Side-chain substitutions in a minibinder against a mimivirus SIS domain

The target is the SIS domain of the probable glutamine--fructose-6-phosphate aminotransferase [isomerizing] of Acanthamoeba polyphaga mimivirus: FFPEFNTINFTLVEHIVLLGCGTSYHAAQIGRRYIREFRPNITVDVIDGADFEETDIPKSRNTLLILLSQSGETKDLYRALVIGKQHSLKTIGIINVENSLIAREVDTVLYLRAGRENAVASTKSFTNQVLMLFMLALKINLSLDN

The starting design is a helical minibinder of 94 residues: NLRELKRKFRRMRRELIKLAKRYFRAQERLNEVEDSDDEDAEEEIEELEEELKELRKEIGEKFEELDKVYRKLRRARRRRRRRRGRGGHGRGRQ

The site is a largely hydrophobic helical surface running from target F126 to L142, bordered by R33, Y34, E37 and F38 and by the loop residues F1, F2 and E4. The binder meets it with its first and second helices. All structures and changes in binding described here are computed, and none is measured.

Following Y23K, R56D and I59Y together, the complex is predicted to be less stable. Beforehand, binder Y23 rests on target F2 and hydrogen-bonds to its backbone, while R56 lies against target F1 and I59 against target M135. The variant has no reliable pose. Charged groups and a bulky ring may fit these nonpolar contacts poorly, but their effects cannot be separated.

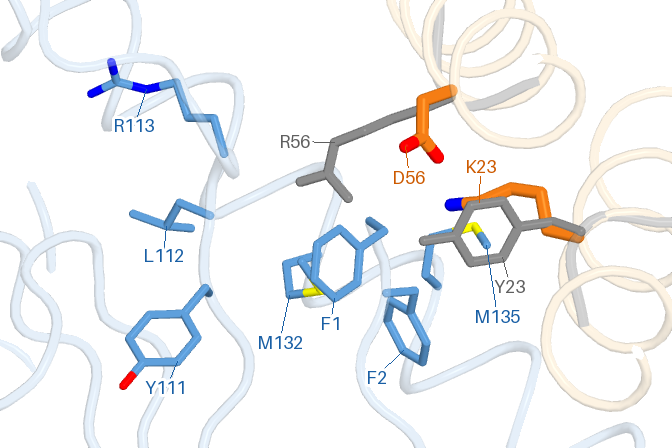
Y23K and R56D, overlaid on the earlier pose near target F1, F2 and M135, with old side chains gray, new ones orange and target residues blue. The close-ups each come from a single predicted structure, whose polar contacts are dashed; the description keeps to bonds found in a majority of the models.

I17M, applied to the starting design, yields a looser predicted binder. Binder I17 sits against target L138 from the first helix, whereas the variant cannot be placed with confidence. Methionine is also hydrophobic, so the compact, branched shape of isoleucine may matter.

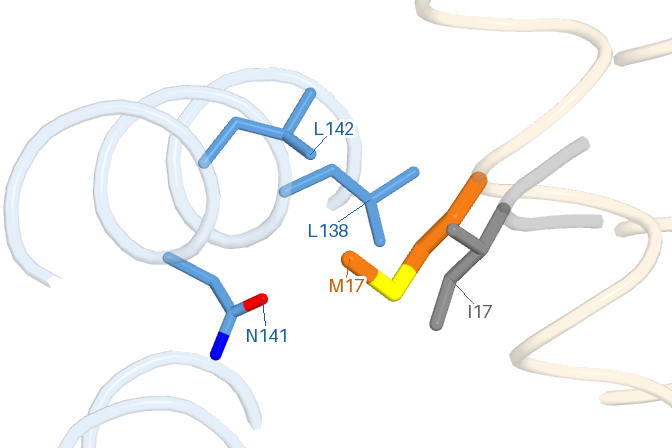
I17M beside target L138, N141 and L142.

Following R93W, the complex shows improved predicted binding. Position 93 lies in the binder's third helix, and neither arginine nor tryptophan keeps a steady contact with the target, so the contacts do not explain the gain. This design becomes the running best.

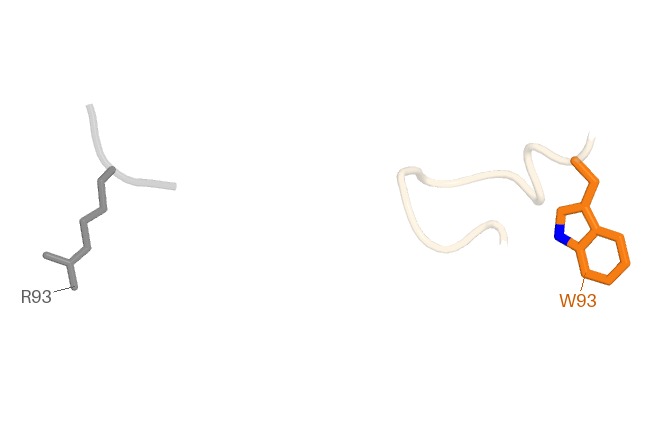
R93W, with the old binder overlaid on the new pose and no target residue close enough to draw.

It would seem that Q27N leaves predicted affinity much lower. Binder Q27, in the first helix, only grazes target F2, yet shortening it by a methylene leaves no dependable pose. So light a contact does not account for the loss.

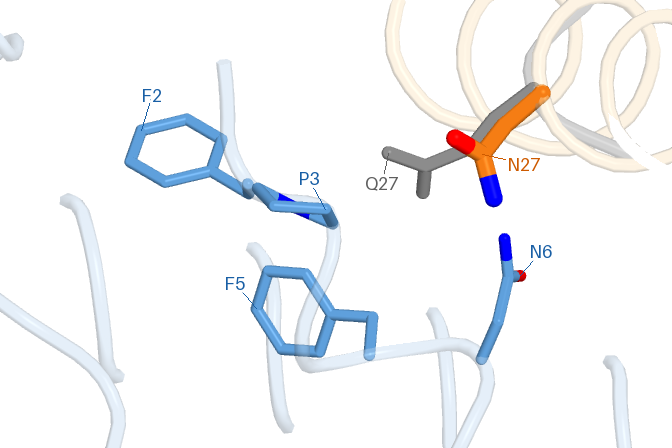
Q27N, overlaid on the earlier pose near target F2, P3, F5 and N6.

Modelled binding after Q27Y deteriorates sharply. An aromatic ring could in principle pack against target F2, but no reliable arrangement emerges. Both a smaller and a larger side chain thus fare worse than glutamine.

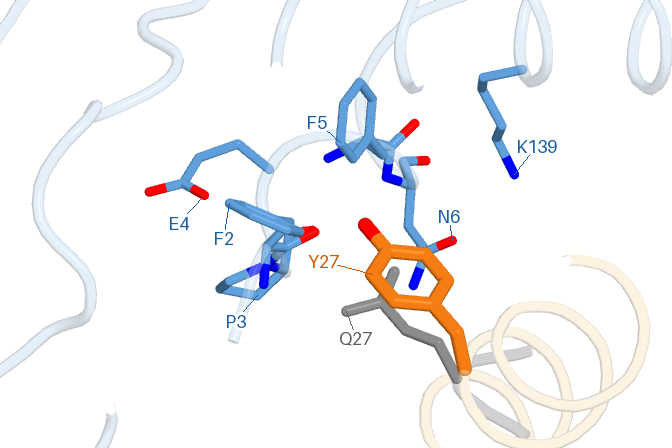
Q27Y, overlaid on the earlier pose near target F2, E4 and K139.

Following F24Y, Q27S and E64Q, the computed complex is far less stable, and its pose is uncertain. Binder F24 previously nestles among target M135, L138, K139 and L142, while Q27 brushes target F2 and E64 brushes target A121. A hydroxyl could be costly in the mostly nonpolar surroundings of position 24, although the change at position 27 might suffice to explain the result.

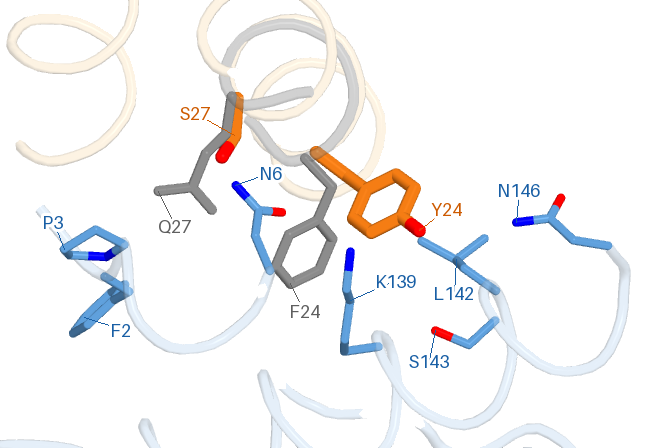
F24Y and Q27S, overlaid on the earlier pose near target F2, K139 and L142.

N31T yields a binder expected to hold the target more loosely. Binder N31 hydrogen-bonds to target E4 in the starting design but has no steady partner in the running best, and the variant gives no trustworthy pose. The contacts leave the cause open.

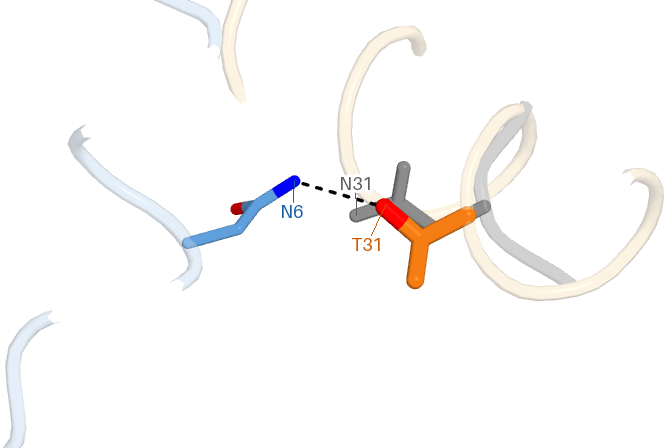
N31T near target N6.

Following R56Y, the complex shows improved binding in the prediction. In the second helix, binder R56 packs against target F1, and tyrosine extends that contact to P3 and L131. A broad, uncharged ring plausibly suits this nonpolar patch better. The pose also shifts, bringing binder R13 onto target F38 and I17 onto target L138, while Y23 gains a hydrogen bond to the backbone of target P3. The substitution is carried forward alongside R93W.

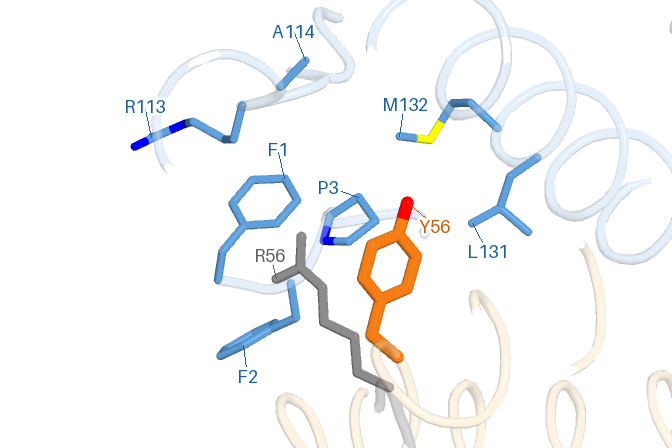
R56Y among target F1, P3, L131 and M132.

It would seem that R13K, A20V and G60Q together leave predicted affinity higher. Binder K13 preserves the salt bridge to target E37 and packs against F134 in place of F38. Binder V20 reaches target L138 as well as M135, and Q60 lies against target L131, which glycine scarcely touched. Elsewhere, binder I17 gains target F134, I59 gains target L131, and Y56 exchanges target L131 for M132. Binder Q27 loses a hydrogen bond to target E4, and F63 loses target Y34. Fuller packing may underlie the gain, though no single substitution can be credited. All three enter the running best.

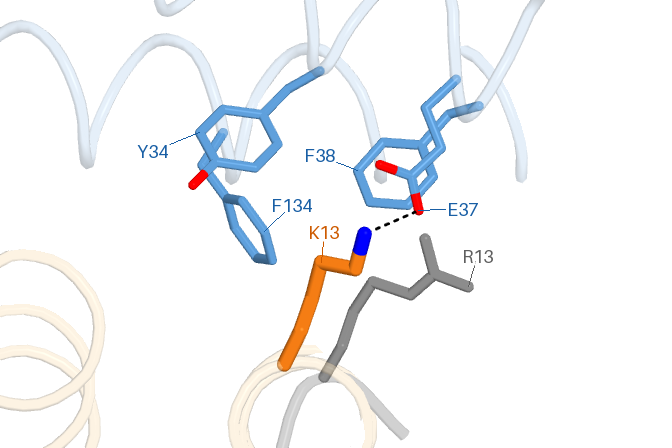
R13K near target E37, F38 and F134.

Predicted binding after I17V, F24L and R74D deteriorates greatly. Binder V17 keeps target F38 and L138 but loses F134. Whereas binder F24 spans target F2, M135, L138, K139 and L142, leucine only skims K139 and L142. Position 74 has no steady contact before or after. The smaller side chains probably leave the interface underfilled, although neither is tested alone.

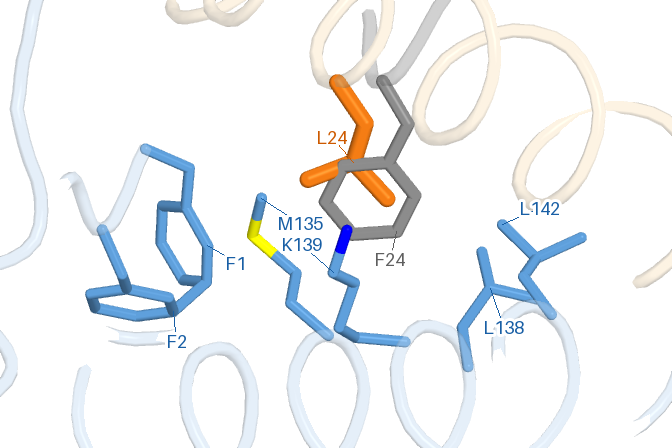
F24L among target F2, M135, L138, K139 and L142.

Following Q27N, now made in the updated running best, the complex is modelled as less stable. The binder adopts a different pose, in which N27 hydrogen-bonds to the backbone of target R113 instead of grazing F2. The new bond evidently does not compensate for leaving the earlier arrangement.

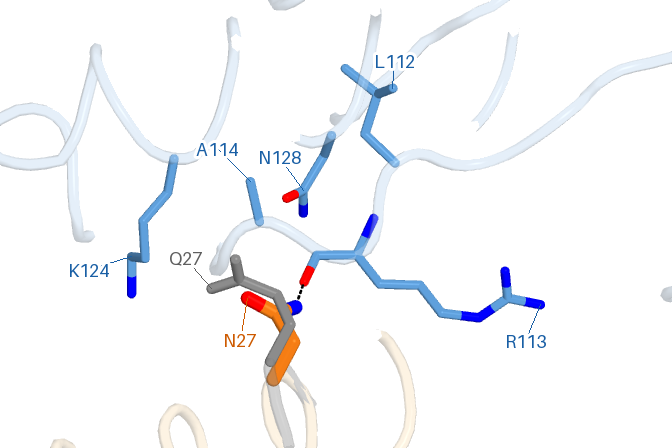
Q27N near target L112, R113 and A114, with the old binder overlaid on the new pose.

I17W yields a much looser predicted binder. Binder I17 fits among target F38, F134 and L138, whereas tryptophan lies against M135 and K139 in a different pose. Taken with I17M, this suggests a space that selects for shape as well as hydrophobicity.

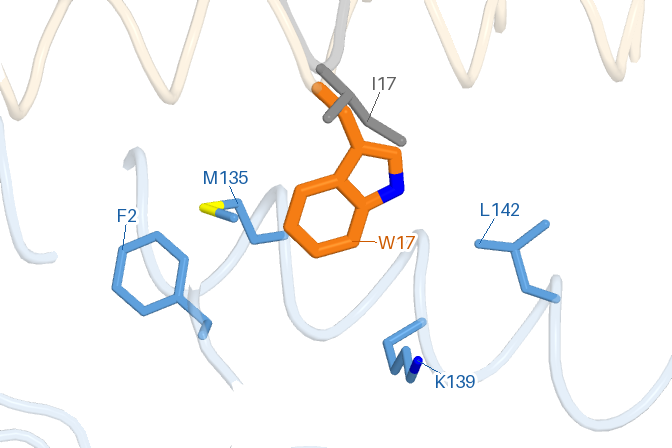
I17W near target M135 and K139, with the old binder overlaid on the new pose.

Following K13N, the complex shows severely impaired computed binding. The salt bridge to target E37 and the contact with F134 disappear, and binder N13 meets target L138 and L142 in an altered pose. Arginine and lysine both offer a positive charge on a long aliphatic stem, and asparagine presumably suffers for having neither.

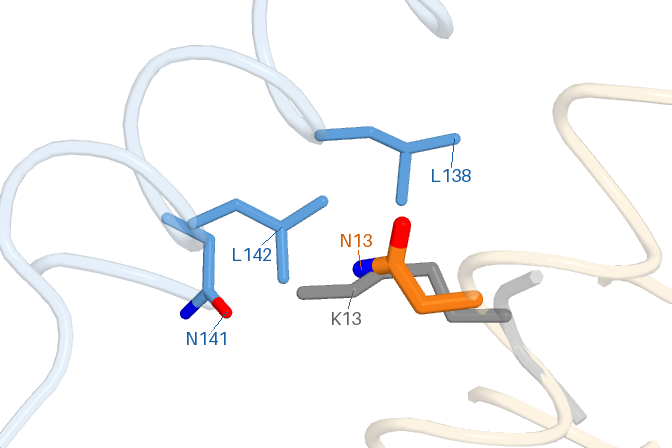
K13N near target L138, N141 and L142, with the old binder overlaid on the new pose.

It would seem that L16M, L30F and Y56N leave expected affinity far lower. In a changed pose, binder M16 keeps target F134 and adds L138, and F30 brushes target V120 and K124 where leucine had no steady contact. Binder N56 merely grazes target T127, giving up the tyrosine's packing against M132 and M135. Loss of that ring is a plausible cause, but is not isolated.

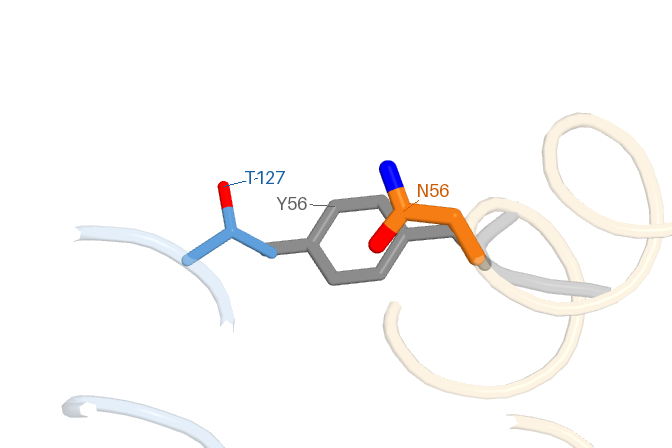
Y56N near target T127, with the old binder overlaid on the new pose.

Modelled binding after F63L deteriorates markedly. From the second helix, binder F63 covers target T127, V130, L131 and F134. Leucine retains only F134 and the pose changes, suggesting that this patch needs the breadth of an aromatic ring.

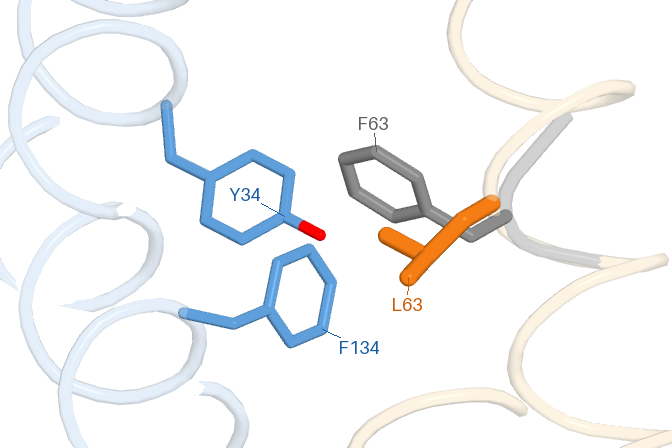
F63L near target Y34 and F134, with the old binder overlaid on the new pose.

Following F24L, N31K and D67M, the complex is predicted to be much less stable. Beforehand, binder F24 is extensively packed, N31 hydrogen-bonds to target E4, and D67 lightly touches target T127. No reliable pose remains. F24L again accompanies a large loss, though the other substitutions may contribute.

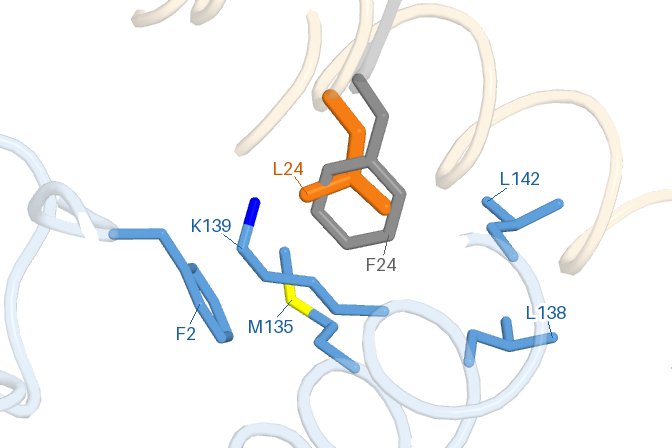
F24L near target F2, M135, L138, K139 and L142.

Q27L yields a far looser binder in the prediction. Binder L27 packs against target K124 as the pose shifts, and Y56 regains target L131. However, binder K13 and I17 both lose target F134, and Y23 loses its packing against target F2. Since every replacement of Q27 tried fares worse, glutamine may help hold the first helix in register, although its own contacts do not show how.

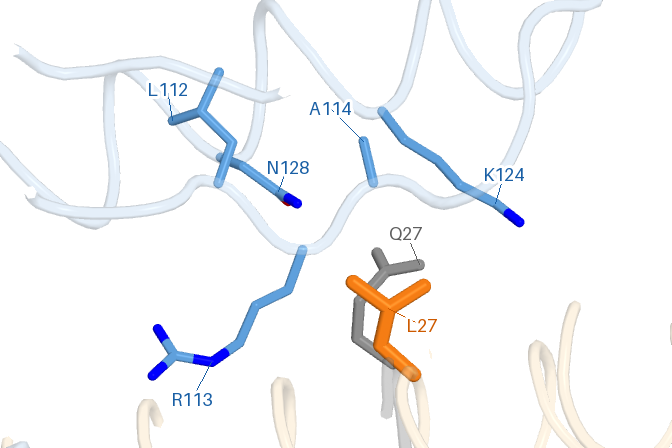
Q27L near target R113, K124 and N128, with the old binder overlaid on the new pose.

The best design overall carries R13K, A20V, R56Y, G60Q and R93W, and is predicted to bind far better than the start, with a confidently modelled interface: NLRELKRKFRRMKRELIKLVKRYFRAQERLNEVEDSDDEDAEEEIEELEEELKELYKEIQEKFEELDKVYRKLRRARRRRRRRRGRGGHGRGWQ

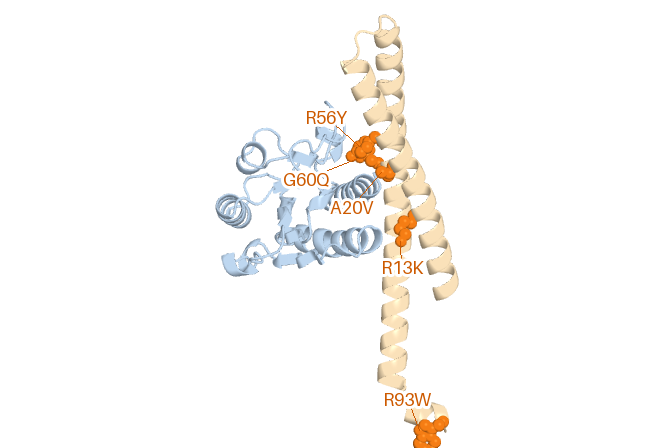
The final complex, with the target pale blue, the binder pale orange and side chains that differ from the start as orange spheres.

For this target, the predictions favor close hydrophobic packing along the helix bearing L131, F134, M135 and L138. On the binder, they favor aromatic rings at Y56 and F63 and isoleucine at position 17, with F24 supported by its broad contacts and by combined substitutions. Binder L16, V20, K21, I59 and Q60 complete the packing, and Y23 engages both the side chain and backbone of target F2. At the edges, the preferred model has a long, positive side chain at binder position 13 facing target E37, binder E28 paired with target K139, and binder N31 bonded to target E4. Q27 and W93 are also favored, for reasons the contacts leave unexplained. The predictions argue against shrinking the aromatic anchors, reshaping position 17, making position 13 short and neutral, or replacing Q27 simply because it appears to touch so little.